# Reviewing a minibinder against the WalR receiver domain

A phenylalanine, set beside a proline in a surface loop, marks this site on the response regulatory domain of WalR, a transcriptional regulator from Streptococcus pneumoniae serotype 4. Isoleucines on a neighbouring helix extend the hydrophobic patch, and charged residues surround it.

Target sequence: KILIVDDEKPISDIIKFNMTKEGYEVVTAFNGREALEQFEAEQPDIIILDLMLPEIDGLEVAKTIRKTSSVPILMLSAKDSEFDKVIGLELGADDYVTKPFSNRELQARVKALL

Starting 73-residue minibinder: SLSPEERKGETTEEKRERIKRATKIFSQFIEYNIEVAEDEEDIEDIEGIIDLMPKNAVEAPKEFRERLEALAQ

Predicted structure:
């Protein structure tokens, strides 16, 4: 089961299409509050987490989850955001992928973390 | 055409901006996936992404499908 956290519905839809095609069960959240709610309710096996979330920063979501869980977190980052990548890894993210990404890239990283 | 869900609770301007932004995002992903495509599975994935685009984004989906046909031979 994969939890997708991204406030851009097109990106969420692309990821969902890719992961569902590969046989994963998918749940979605579109902001940090929903992400924490879905994390508790759905107990995902991996989280795909966008850093650029409204209201609650993706880094805060990752930090909060790491207080109680070692669930794999794959971060989505903008191409030019090396600072967010470094901070995300320091806060306990397991890997990152840069947007835009290919379906092949996303699958490879998800598979590696599972 | 827009889905009924996309029409609920939106003004005409809000709908126009949502479609414009969605089209931009899909196009960025499609362009990148075309650039790095290696096999038929990659082409099938791109076709799936094109199918997710707003139905009234006429020019962009057509152009992408034509490029995929040329690539797939």
């Amino acid at each position: 089961k994969i939890l997708i956290v991204d406030d851009e519905k097109p990106i969420s839809d692309i990821i969902k299409f890719n992961m569902t095609k590969e046989g994963y069960e998918v749940v979605t959240a579109f902001n940090g509050r929903e992400a924490l709610e879905q994390f508790e309710a759905e107990q995902p096996d991996i989280i795909i987490l966008d850093l650029m979330l409204p209201e609650i920063d993706g880094l805060e979501v990752a930090k909060t989850i790491r207080k109680t869980s070692s669930v794999p977190i794959l971060m989505l980052s903008a191409k030019d955001s090396e600072f967010d990548k470094v901070i995300g890894l320091e806060l306990g993210a397991d890997d990152y992928v840069t947007k835009p990404f290919s379906n092949r890239e996303l699958q490879a990283r998800v598979k590696a973390l599972l | 055409s827009l889905s009924p869900e996309e029409r609920k609770g939106e003004t005409t301007e809000e709908k126009r901006e949502r479609i414009k932004r969605a089209t931009k995002i899909f196009s960025q992903f499609i362009e990148y996936n075309i650039e790095v495509a290696e096999d038929e599975e990659d082409i099938e994935d791109i076709e799936g992404i094109i199918d997710l685009m707003p139905k009234n984004a006429v020019e962009a989906p057509k152009e992408f499908r034509e490029r995929l046909e040329a690539l797939a031979q």

On the binder's second helix, Phe29 lies against target Ile11, Ile14, Lys99, Pro100 and Phe101. Acidic residues in and just before its third helix pair with target Lys21 and Arg104.

All structures and outcomes here are computed, with no binding assay behind them. Each mutant is compared with the parent, the best design so far, and every mutation is in the binder.

## Tyrosine in place of Phe26, arginine in place of Tyr32, asparagine in place of Asp51

Phe26 touches target Pro10 and Ile14, while Tyr32 lies along target Pro100 to Ser102 and hydrogen-bonds to Glu105. Asp51 has no lasting contact. In silico, these mutations should raise affinity, and the mutant becomes the parent.

Tyr26 keeps the same neighbours, and Arg32 follows the loop while forming a salt bridge with target Glu105. That charge pair may help, but no mutation is tested alone.

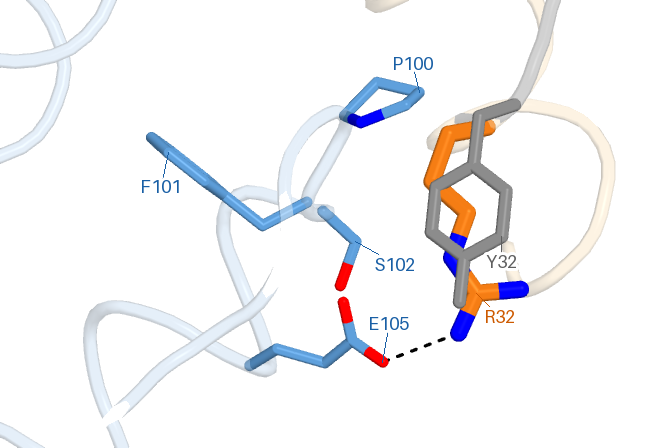
Arginine (orange) in place of Tyr32 (gray), with target Pro100, Phe101, Ser102 and Glu105 (blue). Here and below, any dashes link polar atoms that lie close in one sampled model; the text counts only contacts that most of the models share.

## Tryptophan in place of Ala22, leucine in place of Ile43

Ala22 grazes target Pro10, and Ile43 makes no regular contact. It would seem that this pair leaves predicted affinity slightly higher, so both are carried forward. Trp22 covers target Lys9 and Pro10, although Leu43 could also contribute from within the binder.

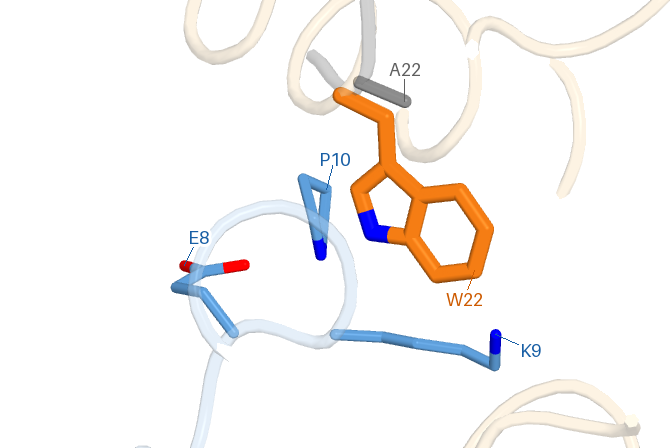
Tryptophan in place of Ala22, with target Glu8, Lys9 and Pro10.

## Tryptophans in place of Glu41 and Glu44, asparagine in place of Asp45

Glu41 sits near the like-charged target Glu22, while Glu44 and Asp45 pair with target Lys21. This mutant is predicted to bind about as strongly as the parent, which stays.

Both tryptophans lean on target Lys21, and Trp41 and Asn45 hydrogen-bond to target Glu22 and Asn18, respectively. These gains may offset the lost salt bridges, including that of binder Arg32.

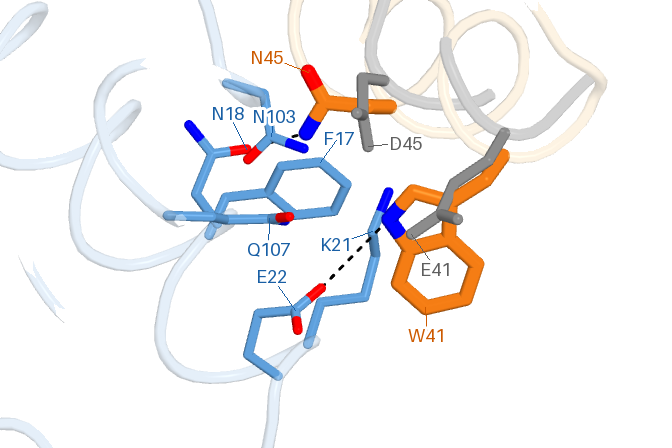
Asparagine in place of Asp45 and tryptophan in place of Glu41, with target Asn18, Lys21, Glu22 and Asn103.

## Threonine in place of Tyr26

Tyr26 rests on target Pro10 and Ile14. In silico, threonine should leave affinity much the same, and it is not kept. It hardly reaches either residue, suggesting that the ring is dispensable here.

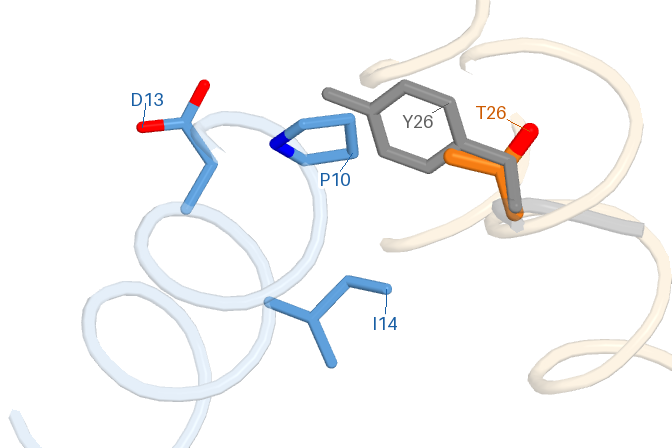
Threonine in place of Tyr26, with target Pro10, Asp13 and Ile14.

## Tryptophan in place of Ser1, isoleucine in place of Glu44, valine in place of Asp45

Ser1 brushes target Lys9, and both acids pair with target Lys21. These mutations appear to leave computed affinity lower, so the parent stands.

Trp1 reaches target Asp7, Lys9 and Phe30. Target Lys21 meets binder Val45 and turns to binder Glu41 for a salt bridge. Losing both acids was tolerated earlier, so the cost may lie in these wholly nonpolar replacements or in Trp1.

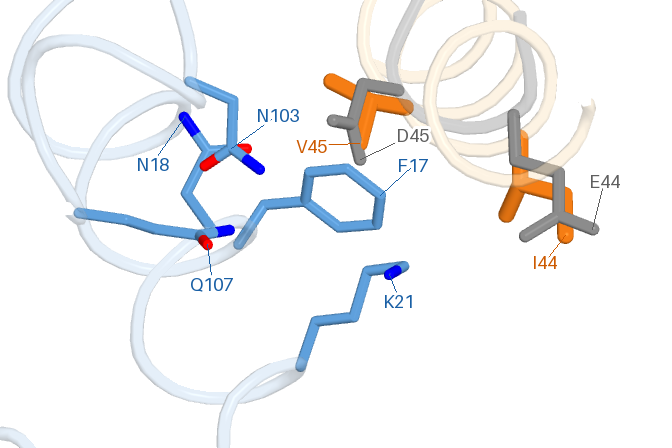
Valine in place of Asp45 and isoleucine in place of Glu44, with target Phe17, Lys21 and Asn103.

## Lysine in place of Arg21

Binder Arg21 forms a salt bridge with target Glu8. The mutant is expected to bind about as well as the parent and is set aside. Lysine preserves the bridge, which probably explains the tie.

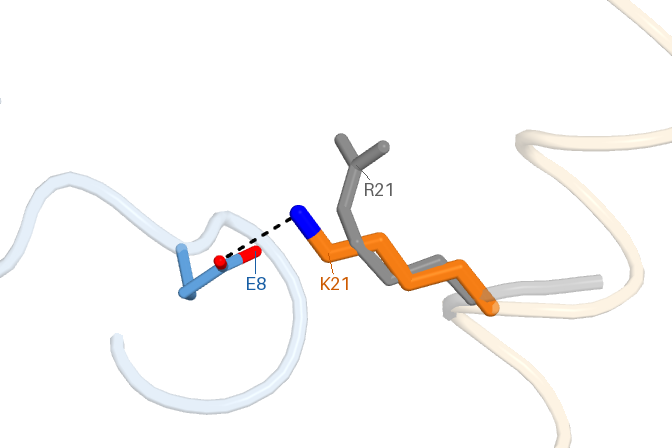
Lysine in place of Arg21, with target Glu8.

## Glutamate in place of Asn56

Asn56 sits in a loop without a regular target partner. In silico, glutamate should raise affinity, and this mutant becomes the parent. Glu56 finds no partner either, so the contacts do not explain the gain.

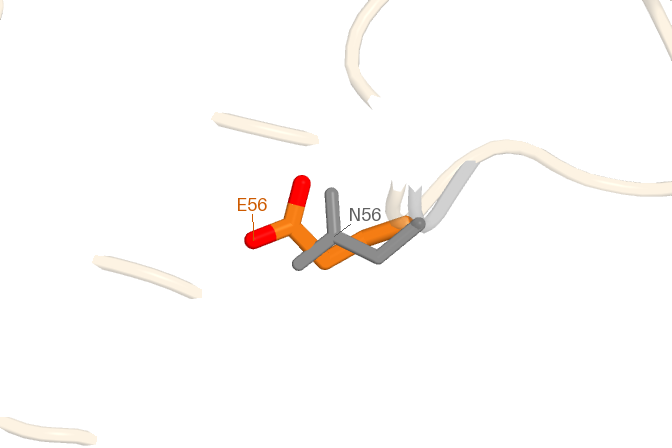
Glutamate in place of Asn56, with no target residue close enough to draw.

## Threonine in place of Tyr26, lysine in place of Glu38, glutamate in place of Lys62

Tyr26 meets target Pro10 and Ile14, Glu38 pairs with target Arg104, and Lys62 lies off the interface. Predicted affinity comes out lower, and the mutant is dropped.

Thr26 and Lys38 scarcely reach the target, and binder Glu44 loses its salt bridge. Threonine alone was neutral in the previous parent, which points to the charge reversals or the combination.

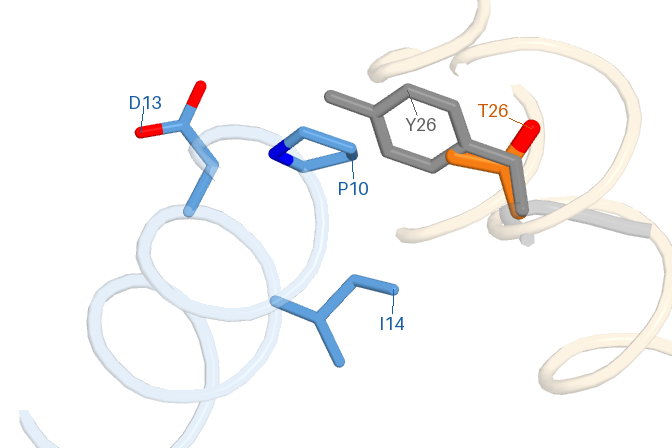
Threonine in place of Tyr26, with target Pro10, Asp13 and Ile14.

## Alanine in place of Glu17, lysine in place of Glu38

Glu17 has no lasting contact, while Glu38 pairs with target Arg104. Modelled binding roughly matches that of the parent, which stays. Lys38 gives up the bridge, but binder Asp39 and Asp42 probably satisfy the arginine without it.

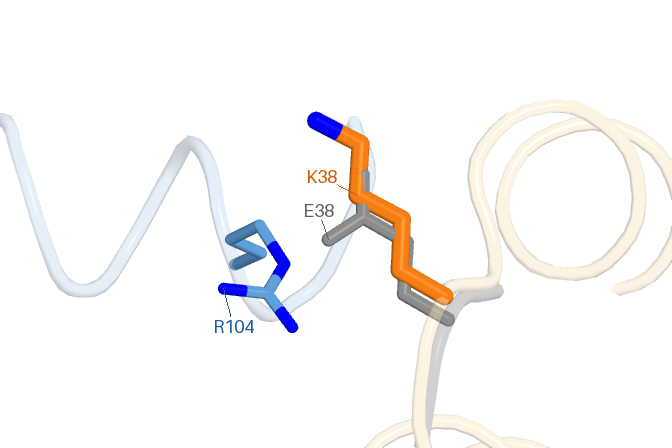
Lysine in place of Glu38, with target Arg104.

## Alanine in place of Glu17, glutamate in place of Gln28

Of these residues, only Gln28 consistently touches the target, at Pro100. In silico, the pair should not alter affinity, and neither mutation is kept. Glu28 holds the same contact, plausibly because it resembles glutamine in shape.

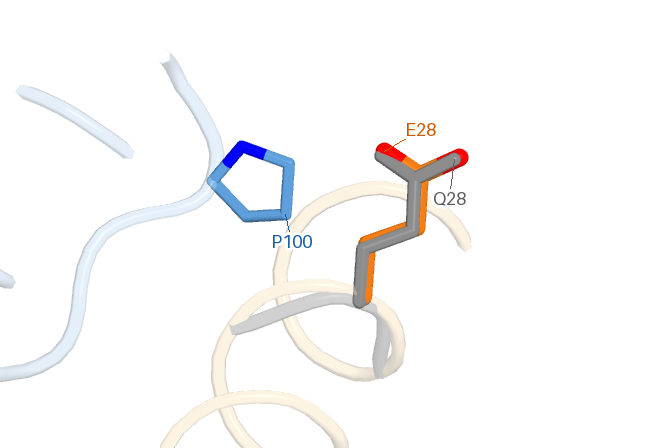
Glutamate in place of Gln28, with target Pro100.

## Glutamate in place of Arg32, alanine in place of Gly48

Arg32 lines the target loop and pairs with its Glu105, while Gly48 skims target Phe17. Predicted affinity seems to stay where it was, and the parent is retained.

Glu32 keeps the loop contacts without the bridge, and Ala48 settles against target Phe17. Either the bridge matters little or the added methyl group compensates.

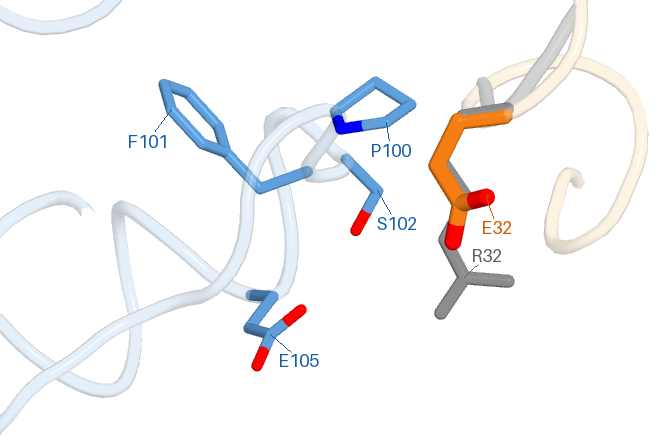
Glutamate in place of Arg32, with target Pro100, Phe101, Ser102 and Glu105.

## Tryptophan in place of Leu2, histidine in place of Asn33

Leu2 has no regular partner, while Asn33 touches target Ser102 and hydrogen-bonds to the Asn103 backbone. This mutant is computed to bind much like the parent and is not adopted. His33 preserves both interactions, and Trp2 reaches target Asp7, Lys9 and Phe30 without evident benefit.

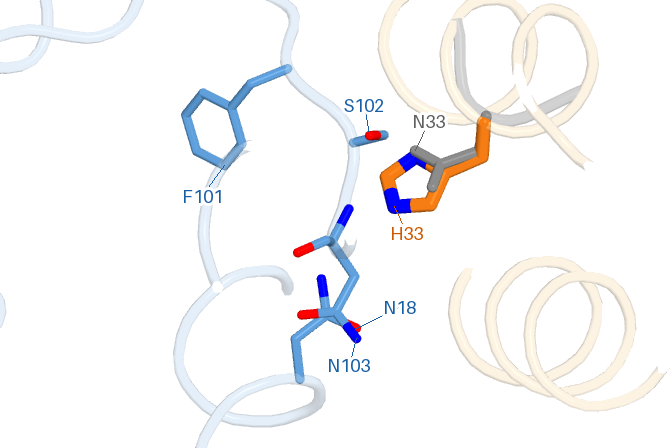
Histidine in place of Asn33, with target Asn18, Phe101, Ser102 and Asn103.

## Tyrosines in place of Ser1 and Gln28, arginine in place of Trp22

Ser1 grazes target Lys9, Trp22 covers target Lys9 and Pro10, and Gln28 meets target Pro100. In silico, these mutations should lower affinity sharply, and they are discarded.

The binder can no longer be placed reliably, so its new contacts are unknown. Repulsion between Arg22 and target Lys9, or crowding by Tyr28, is possible but unproven.

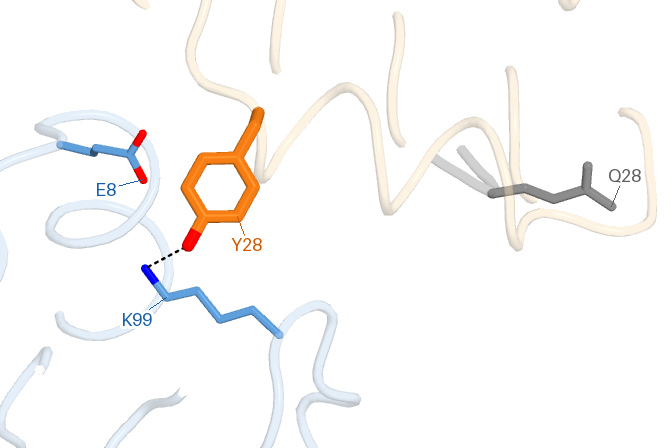
Tyrosine in place of Gln28, with the old binder laid onto the new pose beside target Glu8 and Lys99.

## Aspartate in place of Trp22, arginine in place of Gln28, lysine in place of Glu38

Trp22 rests on target Lys9 and Pro10, Gln28 on target Pro100, and Glu38 pairs with target Arg104. It would seem that computed affinity hardly moves, so the parent stays.

Asp22 and Arg28 still touch the prolines, although binder Arg21 and position 38 lose their bridges. These positions appear tolerant of charge.

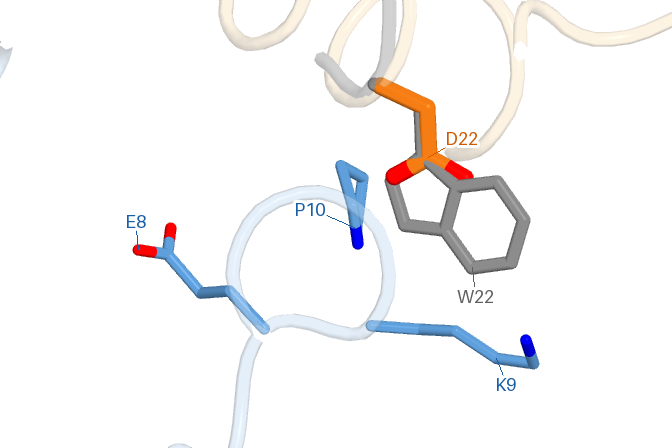
Aspartate in place of Trp22, with target Glu8, Lys9 and Pro10.

## Alanine in place of Trp22, lysine in place of Arg32

Trp22 covers target Lys9 and Pro10, and Arg32 pairs with target Glu105. The mutant is predicted to bind about as strongly as the parent and is set aside.

Ala22 makes little contact, and Lys32 lines the loop without the bridge. Neither the indole nor that charge pair seems essential.

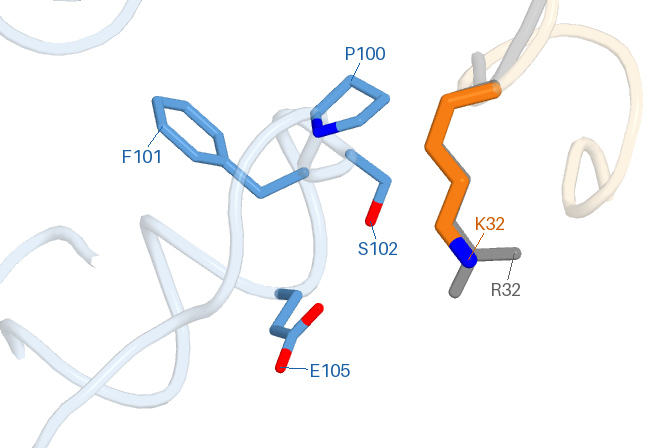
Lysine in place of Arg32, with target Pro100, Phe101, Ser102 and Glu105.

## Proline in place of Ala60

Ala60 lies in the fourth helix, off the interface. In silico, proline should lower affinity greatly, and it is rejected. Pro60 has no lasting target contact either. Lacking a backbone amide hydrogen, it may disrupt the helix and unsettle the binding face indirectly.

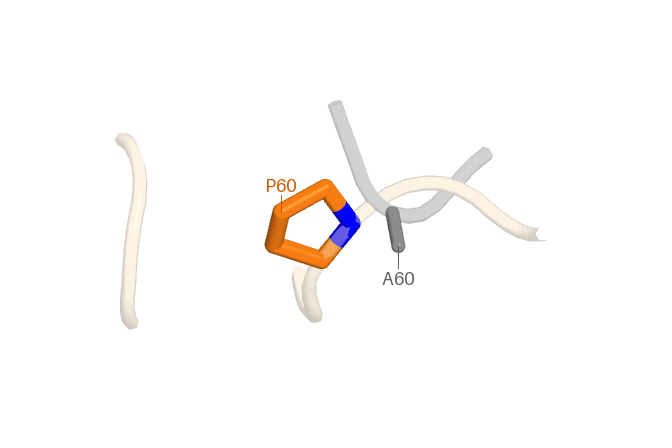
Proline in place of Ala60, with no target residue close enough to draw.

## Valine in place of Tyr26, aspartate in place of Leu52

Tyr26 touches target Pro10 and Ile14, and Leu52 touches target Asp13 and Ile14. This pair appears to leave predicted affinity far lower, and the parent stands.

Asp52 faces the like-charged target Asp13, while target Ile14 loses contact with binder positions 26, 49 and 52. Repulsion and lost hydrophobic cover probably both contribute.

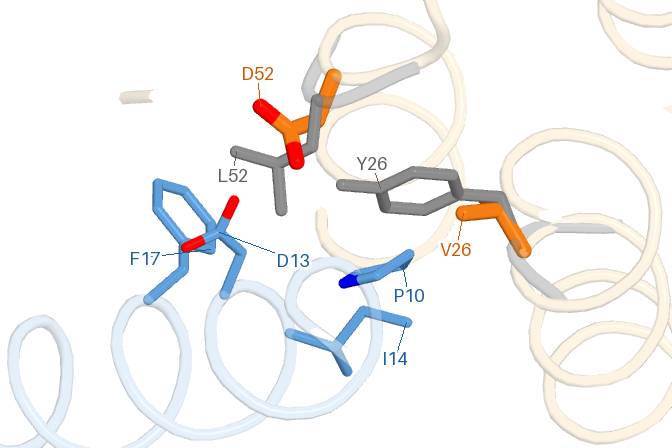
Aspartate in place of Leu52 and valine in place of Tyr26, with target Pro10, Asp13, Ile14 and Phe17.

## Tyrosine in place of Arg21, glutamine in place of Trp22

Arg21 pairs with target Glu8, and Trp22 covers target Lys9 and Pro10. Expected binding is about equal to the parent's, and neither mutation is kept. Tyr21 leans on and hydrogen-bonds to target Glu8, perhaps replacing the bridge, while Gln22 still reaches target Pro10.

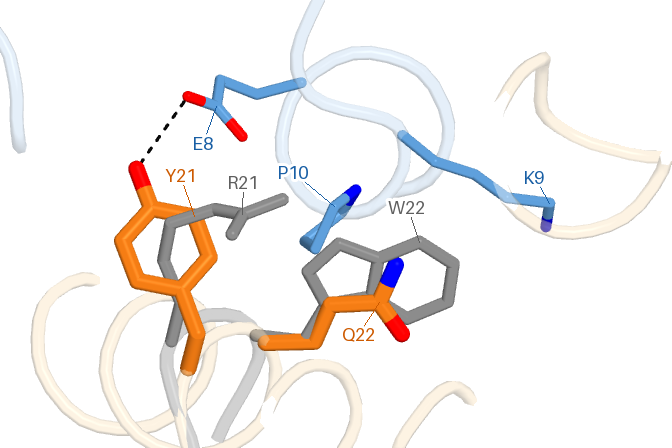
Glutamine in place of Trp22 and tyrosine in place of Arg21, with target Glu8, Lys9 and Pro10.

## Alanine in place of Trp22, valine in place of Tyr26, aspartate in place of Glu59

Both aromatic residues lie against target Pro10, while Glu59 has no regular partner. In silico, these mutations probably lower affinity, and the parent stays.

Ala22 and Val26 only skim that proline, and binder Ile25 loses it too. Removing both rings may uncover too much of it, though Asp59 cannot be excluded.

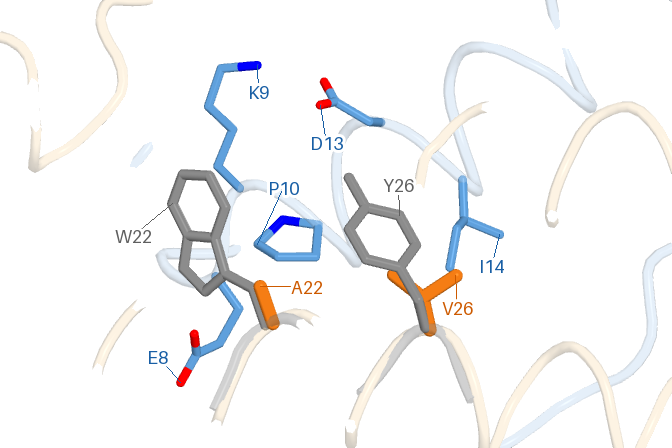
Valine in place of Tyr26 and alanine in place of Trp22, with target Lys9, Pro10 and Ile14.

## The resulting design

The best design carries Trp22, Tyr26, Arg32, Leu43, Asn51 and Glu56, and is predicted to bind far more strongly than the starting minibinder.

Final sequence: SLSPEERKGETTEEKRERIKRWTKIYSQFIERNIEVAEDEEDLEDIEGIINLMPKEAVEAPKEFRERLEALAQ

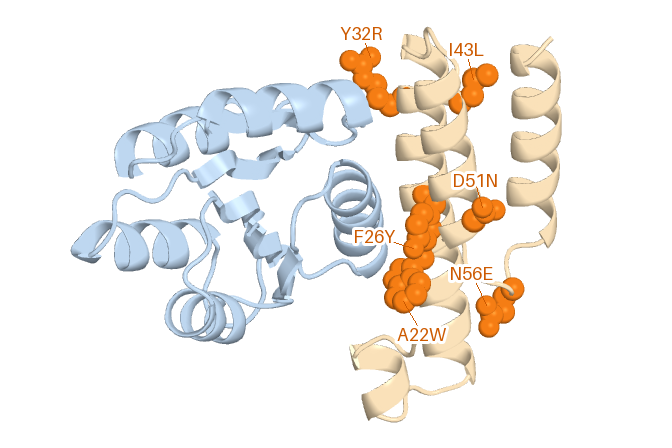
The final complex, with the target pale blue, the binder pale orange and side chains that differ from the start as orange spheres.

## What WalR wants from a binder

The predictions favor hydrophobic cover over target Pro10, Ile11, Ile14 and Phe101, supplied by binder Ile25, Tyr26, Phe29, Ile49 and Leu52. The case for Ile25, Phe29 and Ile49 rests on contacts alone, since none is mutated. A ring at binder position 22 or 26 seems worth keeping, as does a long side chain of either charge at 32.

Around that centre, the favored designs offer target Glu8 a polar partner from position 21, and the target Asn103 backbone a hydrogen bond from 33. Binder acids at 38, 39 and 42 face target Arg104, and those at 44 and 45 face target Lys21, although individual bridges are often expendable. Binder Glu56 is favored for reasons the contacts do not reveal.

The predictions argue against proline at binder position 60. From combined mutations only, they also caution against an acid at 52, aliphatic residues at both 44 and 45, and Tyr1, Arg22 and Tyr28 together.